# Shaping a helical minibinder against a zinc metallopeptidase

A phenylalanine on a loop, far along the chain from the other residues of the site, marked the surface addressed here. The target was a neutral zinc metallopeptidase from Alphaproteobacteria, or possibly one domain of it, and the binder was a helical protein of 90 residues.

Target sequence: MTAPDLERFDALARAAYQRLPAAFRALCGNVVIHVAEEPEPEILREMGISDPLELSGLFEGVPFGEAEDAAPSHVHLYRRAILAEAAEEGIGLEELVTHVLVHEIGHHFGLSDEDMHAIEEAAE

Starting binder: MSEKEVNEKIDKILSGIKDEEIREKVRAQARQIVALYNILKKFPKVKEVVAEEIDERVDEIAALLEDVSEEIFDELMSALDKYFEELEKQ

Predicted structure:
Amino acid sequence: MTAPDLERFDALARAAYQRLPAAFRALCGNVVIHVAEEPEPEILREMGISDPLELSGLFEGVPFGEAEDAAPSHVHLYRRAILAEAAEEGIGLEELVTHVLVHEIGHHFGLSDEDMHAIEEAAE
Amino acid sequence: MSEKEVNEKIDKILSGIKDEEIREKVRAQARQIVALYNILKKFPKVKEVVAEEIDERVDEIAALLEDVSEEIFDELMSALDKYFEELEKQ
């Protein structure tokens, strides 16, 4: 199988998010999914990252309870980093995209590693 | 009781299931219920969605264990109920 181009990667990411449990998605509220080849240079500078392949995803959201006015949360997935990690680890691309989504969002909401793993398993 | 402790208890209860595929499916469902209890405790605004998903997973466990062991089902539900009761007291 050849690696998906950016358009197919976007569709894959959107499908992966929709397979997450409804309870988990309810934490996020409204979500906009952004895909790109690499993070913008400004993001890399803000995070102190010199190698763009080190950042697979980024979640930008408001604290729980403050998004009552339907302000969207934003999830960024970076195609080059994710493809490189999938190839290096021998992990299926859909599985890794799900992992990145769950962990970026779960860390934001303070979920335990065990809870995030259980959520990943639920996304089959 | 900690999340690690309840997950270890779940593994012990489920060790009585000989069919590995059924055991792993039930374990996954049970682990998801633990995660949902934790979400329910921490984020009460989503309790209706969480409760629905807990019910779905309990129904799936019941279906998986229907021809395997009513005793294992009862022990598993008792362990999960006890975990949630202790969460509510915190």
């Amino acid at each position: 199988m050849t690696a998906p181009d950016l358009e197919r990667f976007d569709a894959l990411a959107r499908a992966a998010y929709q397979r997450l449990p409804a309870a988990f998605r309810a934490l996020c509220g409204n979500v906009v999914i952004h895909v790109a080849e690499e993070p913008e240079p400004e993001i890399l500078r803000e995070m102190g990252i010199s190698d763009p392949l080190e950042l697979s995803g980024l979640f930008e959201g408001v604290p729980f309870g403050e998004a009552e006015d339907a302000a969207p949360s934003h999830v960024h997935l970076y195609r080059r980093a994710i493809l490189a990690e999938a190839a290096e680890e021998g992990i299926g691309l859909e599985e890794l995209v799900t992992h990145v989504l769950v962990h970026e969002i779960g860390h934001h909401f303070g979920l335990s590693d065990e809870d995030m793993h259980a959520i990943e398993e639920a996304a089959e | 009781m900690s999340e690690k402790e309840v997950n270890e208890k779940i593994d012990k209860i489920l060790s009585g299931i000989k069919d590995e595929e059924i055991r792993e499916k039930v374990r996954a469902q049970a682990r998801q219920i633990v995660a949902l209890y934790n979400i329910l405790k921490k984020f009460p605004k989503v309790k209706e969605v969480v409760a629905e998903e807990i019910d779905e997973r309990v129904d799936e466990i019941a279906a998986l264990l229907e021809d395997v062991s009513e005793e294992i089902f009862d022990e598993l539900m008792s362990a999960l109920d006890k975990y949630f009761e202790e969460l509510e007291k915190q």

Nothing was measured in the laboratory; all structures and binding effects were computational predictions.

In the starting model, the binder's first and second helices met the target's C-terminal helix around Asp115. The binder loop that followed lay against target Phe64, and the third helix reached target Pro21, Ala22 and Ala23. Each design was made from, and compared with, the best one so far, called the reference.

## The binder loop and its flanking helices

The first design, p.Phe43Arg, was predicted to bind much more weakly than the starting binder. Phe43, in the binder loop, had nestled against target Leu27, Phe64 and Phe109, whereas the arginine variant could not be placed reliably on the target. Pushing a charged group into this hydrophobic cluster probably cost more than its flexible side chain could repay.

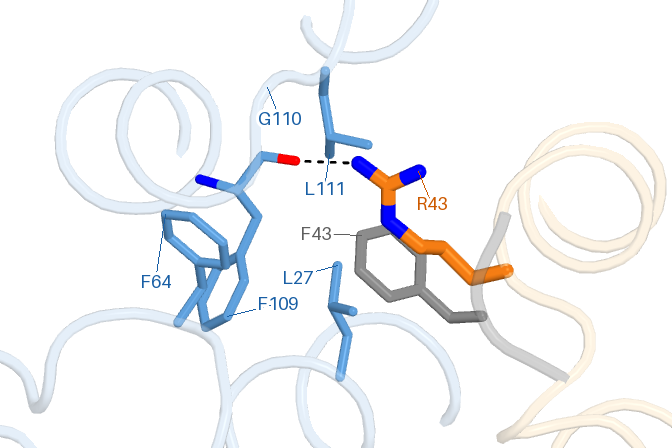
Binder p.Phe43Arg, with the old side chain in gray, the new one in orange and target residues, including Leu27, Phe64 and Phe109, in blue. In every panel, a dashed line is a polar contact in that particular model; only those that persist from model to model count as bonds in the text.

With p.Arg57Tyr in the third helix, the binder was predicted to bind more weakly. Arg57 had only grazed target Pro21 and Ala122, and tyrosine kept just the light touch on Ala122. Such marginal contacts explained little, although losing a positive charge near an acidic target may have mattered.

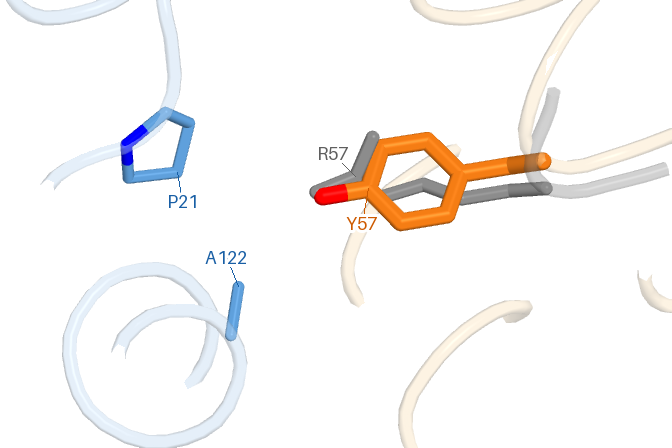
Binder p.Arg57Tyr beside target Pro21 and Ala122.

Combining p.Ala28Pro, p.Phe43His and p.Val49Ile gave a design expected to bind far more weakly. Binder Ala28 had brushed target Glu121, Phe43 had occupied the hydrophobic cluster, and Val49 had rested on target Ala22 and Ala23. No dependable bound arrangement emerged. Proline could have distorted the second helix, histidine was more polar than phenylalanine, and isoleucine added bulk, but their effects could not be separated.

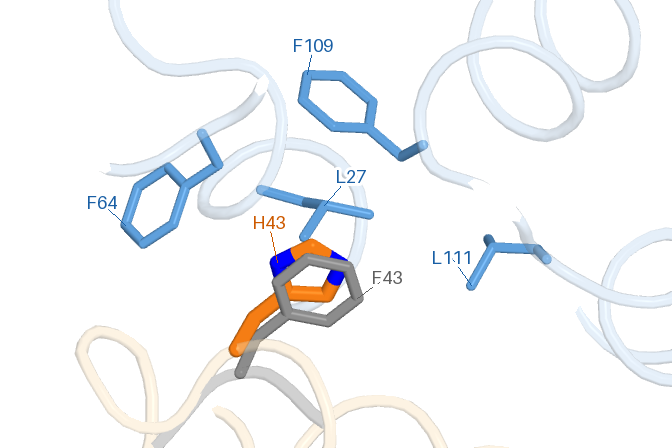
Binder p.Phe43His among target Leu27, Phe64, Phe109 and Leu111.

A design carrying p.Ala28Glu, p.Lys45Arg and p.Glu53Lys was also predicted to bind much more weakly. In the reference, binder Ala28 lay near target Glu121, and Lys45 leaned on target Phe64. Binder Glu53, in the third helix, sat against target Pro21 to Ala23 and hydrogen-bonded to the backbone of Ala22 and Ala23. A carboxylate suits the exposed amide groups at the start of a helix, and lysine cannot accept their hydrogen bonds. That was one possible reason why the variant's position became uncertain.

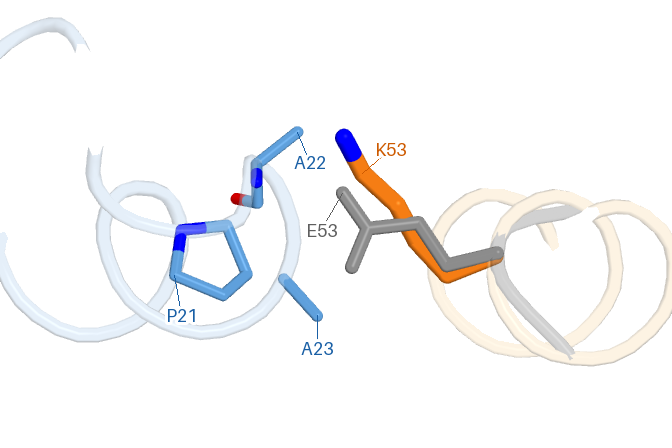
Binder p.Glu53Lys, overlaid on the reference pose, with target Pro21, Ala22 and Ala23.

Farther along the third helix, p.Glu66Lys yielded a binder computed to bind more weakly. Neither glutamate nor lysine made lasting contact with the target, so the interface offered no direct explanation.

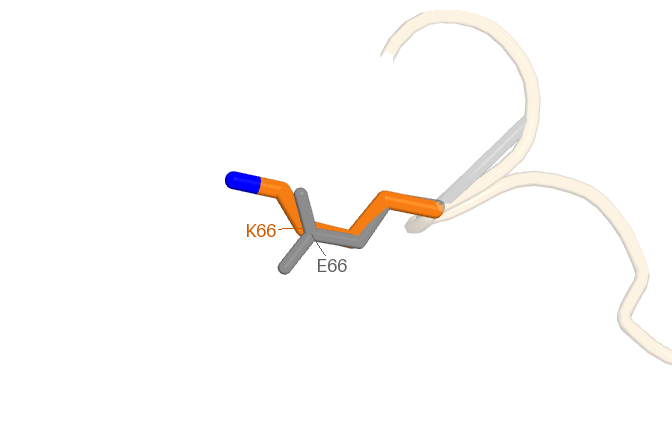
Binder p.Glu66Lys, with no target residue near enough to be drawn.

## Around the target's helix ends and Phe64

The second-helix substitution p.Gln32Glu was predicted to make the design bind more weakly. Gln32 had lain against target Ala118 and Ala122, and glutamate retained only Ala122. Since the side chains are nearly the same shape, the likely cause was the new negative charge, set on a nonpolar patch near target Glu121.

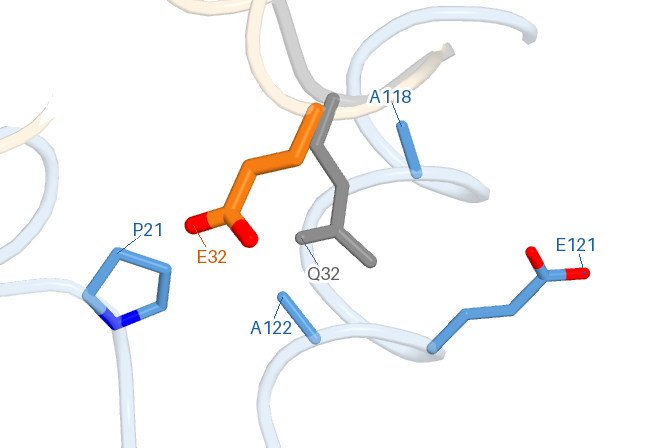
Binder p.Gln32Glu with target Pro21, Ala118, Glu121 and Ala122.

Next came p.Glu53Val, predicted to bind far more weakly. Valine has no side-chain oxygen to take over the hydrogen bonds from binder Glu53 to the backbone of target Ala22 and Ala23, and the model found no convincing fit. This single substitution showed that position 53 was sensitive in its own right, perhaps through those bonds and perhaps also because valine is less comfortable in a helix.

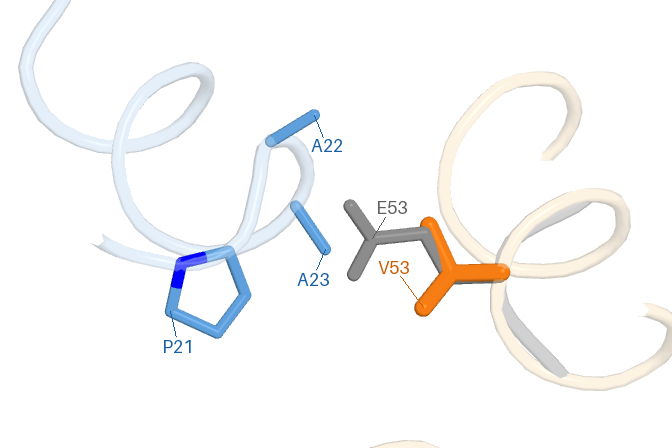
Binder p.Glu53Val, superimposed on the reference pose, near target Pro21, Ala22 and Ala23.

The p.Gln32Lys design was expected to bind much more weakly. Where glutamine had met target Ala118 and Ala122, lysine left the binder without a well-defined placement. With charges of either sign disfavored, this patch appeared to prefer a neutral partner, despite the nearby target Glu121.

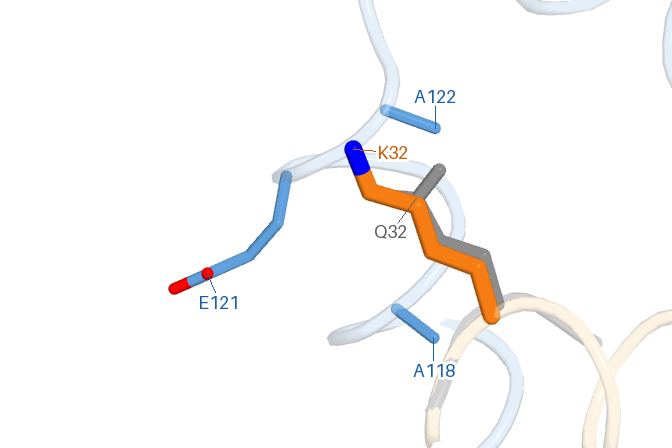
Binder p.Gln32Lys facing target Ala118, Glu121 and Ala122.

Together, p.Lys45Glu, p.Glu53Lys and p.Arg57Met produced a binder predicted to bind far more weakly. The original residues had touched target Phe64, the Pro21 to Ala23 stretch and, lightly, Ala122; the new complex was too uncertain to interpret. Losing binder Glu53 was a reasonable suspect given the valine result, although this design did not isolate it.

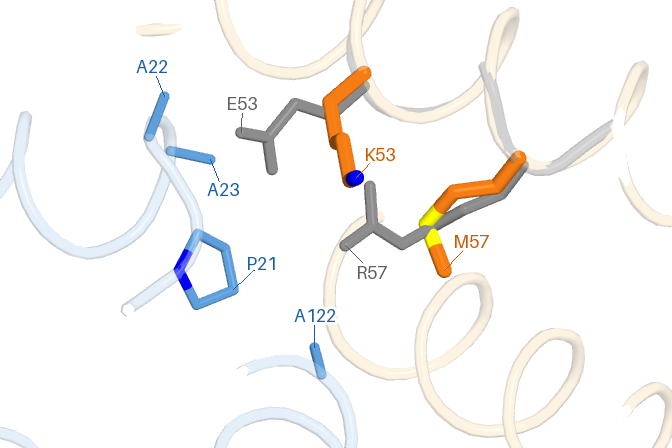
Binder p.Glu53Lys and p.Arg57Met, laid over the reference pose, with target Pro21, Ala22, Ala23 and Ala122.

On its own, p.Lys45Glu gave a design predicted to bind more tightly, and it became the new reference. Glutamate lay against target Phe64 just as lysine had, so the contacts did not account for the gain. The result did suggest that the preceding combination had hidden a useful loop substitution behind harmful companions.

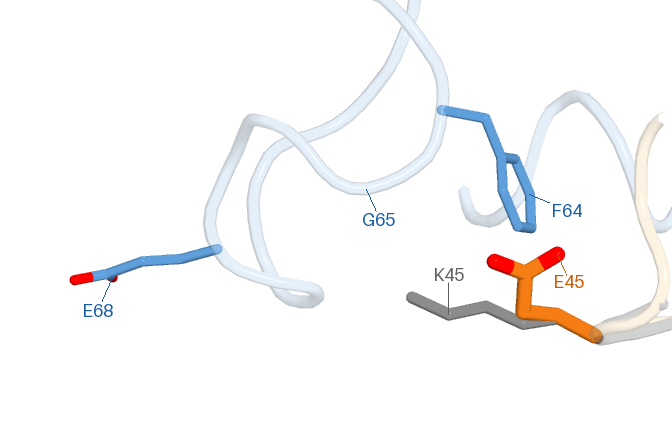
Binder p.Lys45Glu beside target Phe64, Gly65 and Glu68.

## Along the target's C-terminal helix and beside Ala23

With Glu45 carried forward, a design adding p.Ala35Tyr, p.Glu53Asn and p.Arg57Lys was computed to bind much more weakly. Binder Ala35, in the second helix, had sat against target Asp115, where a tyrosine ring may not have fitted. Asparagine removed the charge facing target Ala22 and Ala23, while lysine altered a glancing contact. No trustworthy complex was obtained, and the blame could not be assigned.

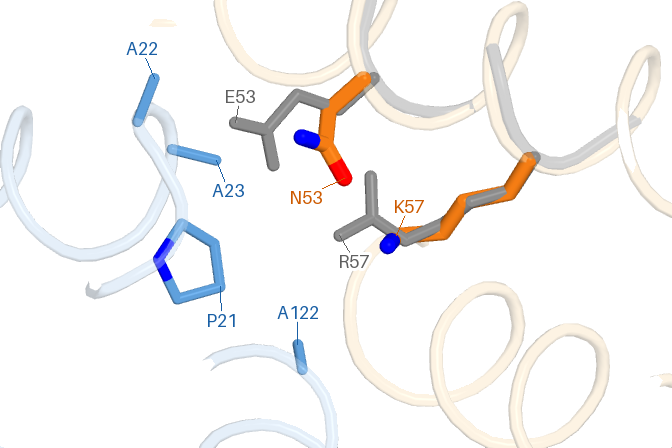
Binder p.Glu53Asn and p.Arg57Lys, overlaid on the reference pose, with target Pro21, Ala22, Ala23 and Ala122.

In the first helix, p.Glu3Trp led to a design predicted to bind far more weakly. Glu3 had hydrogen-bonded to target Ser112, although it lay close to the like charges of target Glu114 and Asp115. Tryptophan removed that charge, yet the binder no longer settled into a clear position. In this sequence background, the large ring apparently could not make up for the lost polar contact.

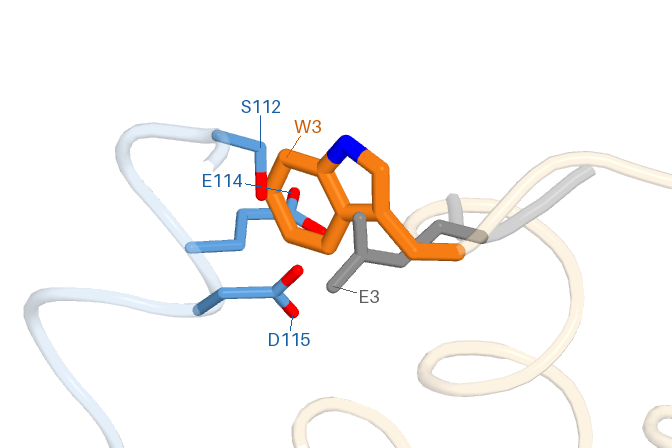
Binder p.Glu3Trp, placed on the reference pose, with target Ser112, Glu114 and Asp115.

The third-helix design p.Val50Tyr was modelled as binding much more weakly. Valine had scarcely reached target Ala23. Tyrosine pressed against it, but the binder shifted and its Glu53 lost packing against target Ala22. The ring probably acted as a wedge, making a local contact at the expense of the overall fit.

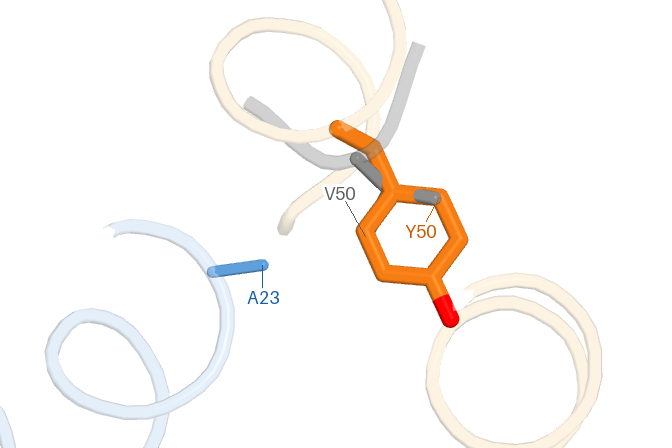
Binder p.Val50Tyr next to target Ala23.

With p.Gln32Trp, the design was predicted to bind more tightly and took over as the reference. Glutamine had contacted target Ala118 and Ala122, while tryptophan spanned Pro21, Ile119 and Ala122. A neutral, largely hydrophobic ring plausibly suited this patch where charged residues had not. Elsewhere, binder Lys4 gained contact with target Glu114, and binder Glu53 lost its packing against target Pro21 and Ala22 and its hydrogen bond to Ala22. Part of that network could evidently be traded away.

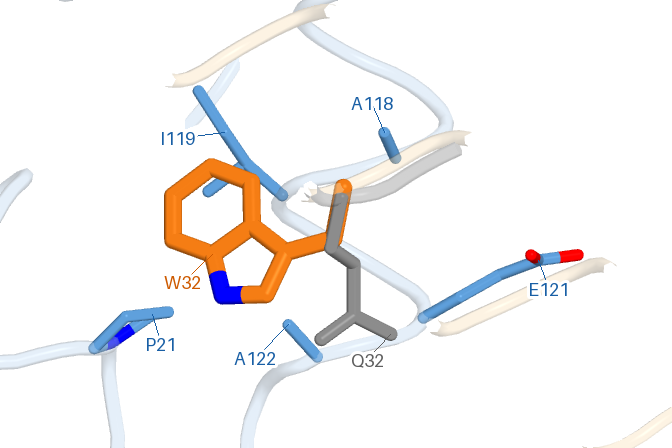
Binder p.Gln32Trp among target Pro21, Ala118, Ile119, Glu121 and Ala122.

The next design combined p.Glu3Trp, p.Trp32Ala and p.Glu53Asp and was predicted to bind more tightly still, so all three were carried forward. Binder Trp3 exchanged the glutamate's hydrogen bond to target Ser112 for one to Asp115, and lay across Glu114, Asp115 and Ala118. Binder Ala32 gave up the tryptophan's broad contact and only skimmed target Ala118 and Ala122. Binder Asp53 stayed against target Ala23 and hydrogen-bonded to the backbone of Ala22 and Ala23.

The neighbors changed too. Binder Arg31 formed salt bridges with target Glu114 and Glu121 and met Ala118, while binder Lys4 left target Glu114 and binder Lys42 lost its hydrogen bonds to the backbone of target Phe109 and Gly110. Shorter side chains at 32 and 53 may have let the helices settle so that Trp3 and Arg31 could engage. No single substitution could be credited, but one that had been harmful alone was now part of a favorable set.

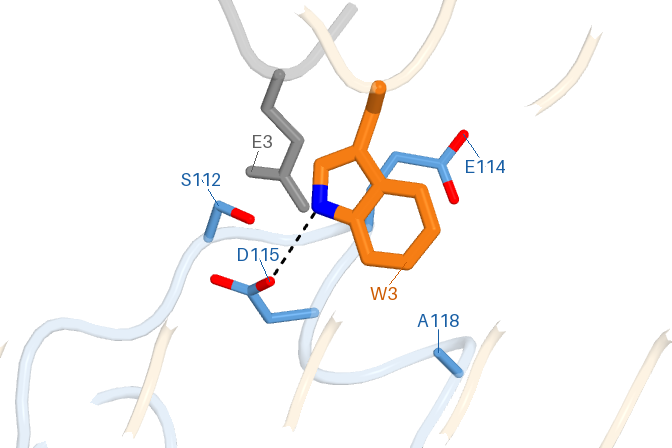
Binder p.Glu3Trp with target Ser112, Glu114, Asp115 and Ala118.

Against this new reference, p.Trp3Tyr was expected to bind more weakly. Tyrosine touched target Glu114 and hydrogen-bonded to its backbone, but lacked tryptophan's contacts with Asp115 and Ala118. Binder Arg31 lost its bridge to target Glu114 and its contact with Ala118, and binder Ala35 parted from target Ile119. The backbone bonds from binder Lys42 to target Phe109 and Gly110 returned, apparently without compensating for the smaller ring's reduced coverage.

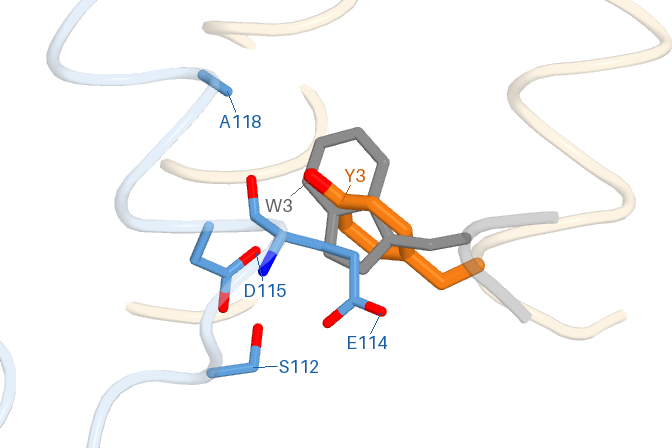
Binder p.Trp3Tyr beside target Ser112, Glu114, Asp115 and Ala118.

## The binder's second helix and adjoining loop

A design with p.Asn38His, p.Phe43Arg and p.Val46Met was predicted to bind far more weakly. Binder His38 kept asparagine's hydrogen bond to target Asp115 and also reached Glu114 and Ala118. Binder Arg43 still met target Leu27 and Phe64 but replaced packing against Phe109 with a backbone hydrogen bond, and binder Met46 kept target Ala26 while swapping Phe64 for Leu27.

Meanwhile, binder Trp3 left target Asp115 and gained His117 and Glu121, binder Ile39 reached target Phe24, and binder Arg31 lost its bridge to target Glu114. The added contacts did not rescue the design. Arginine in the hydrophobic cluster was the likeliest problem, given its earlier effect alone, though the other substitutions may have contributed.

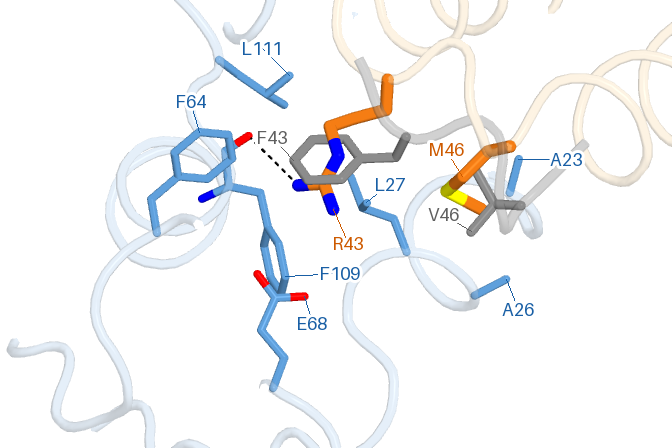
Binder p.Phe43Arg and p.Val46Met with target residues including Ala26, Leu27, Phe64 and Phe109.

The p.Ala32Gly design was predicted to bind about as tightly as the reference, which was retained. Like alanine, glycine hardly touched target Ala118 and Ala122. Binder Ile39 gained contact with target Phe24 and binder Arg57 bonded to the backbone of target Ala122, while binder Arg31 lost its bridge to target Glu114. The alanine methyl group seemed to contribute little in this arrangement.

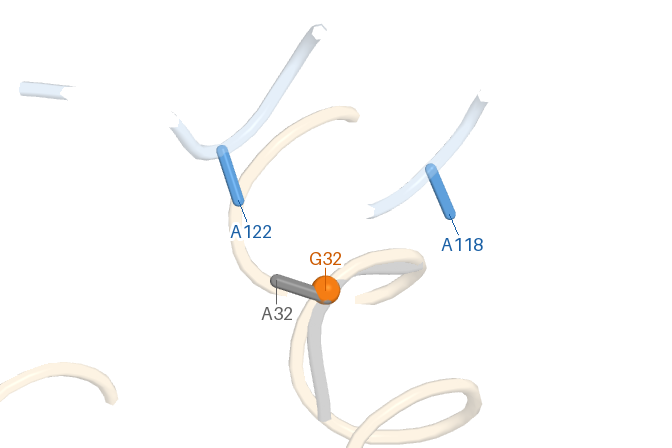
Binder p.Ala32Gly opposite target Ala118 and Ala122.

## The interface as a whole

The best design carried p.Glu3Trp, p.Gln32Ala, p.Lys45Glu and p.Glu53Asp relative to the start. It was predicted to bind much more tightly than the starting binder, and its interface was modelled with confidence.

Final binder: MSWKEVNEKIDKILSGIKDEEIREKVRAQARAIVALYNILKKFPEVKEVVAEDIDERVDEIAALLEDVSEEIFDELMSALDKYFEELEKQ

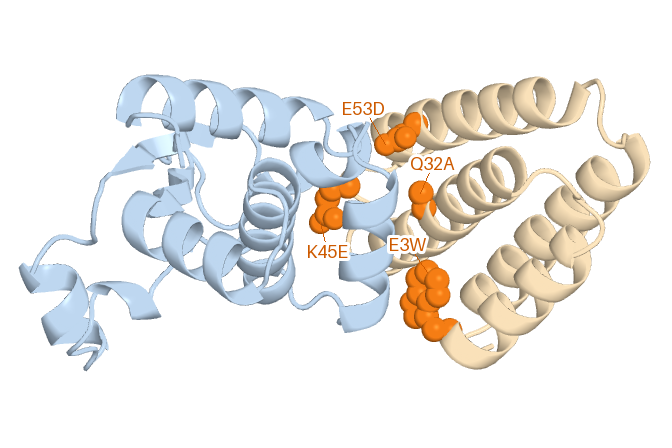
The whole final complex, with the target in pale blue, the binder in pale orange and side chains that differ from the start as orange spheres.

The predictions favored a binder that engaged three regions. At the target's Leu27, Phe64 and Phe109 cluster, they favored hydrophobic Phe43, flanked by Ile39 and Val46, with glutamate preferred to lysine at binder position 45. At the backbone of target Ala22 and Ala23, they favored a carboxylate at binder position 53, beside compact valines at 49 and 50. Along the target's acidic C-terminal helix, the best model used binder Arg31 for salt bridges, Asn38 and Trp3 for hydrogen bonds to Asp115, and a small Ala35 for close packing.

Binder position 32 did best with a neutral residue: tryptophan alongside Glu3 and Glu53, or alanine or glycine alongside Trp3 and Asp53. Trp3 was favored only in that latter company. The predictions argued against a charge at 32, arginine at 43, a bulky ring at 50 and loss of the carboxylate at 53, and less strongly against tyrosine at 3 or 57 and lysine at 66.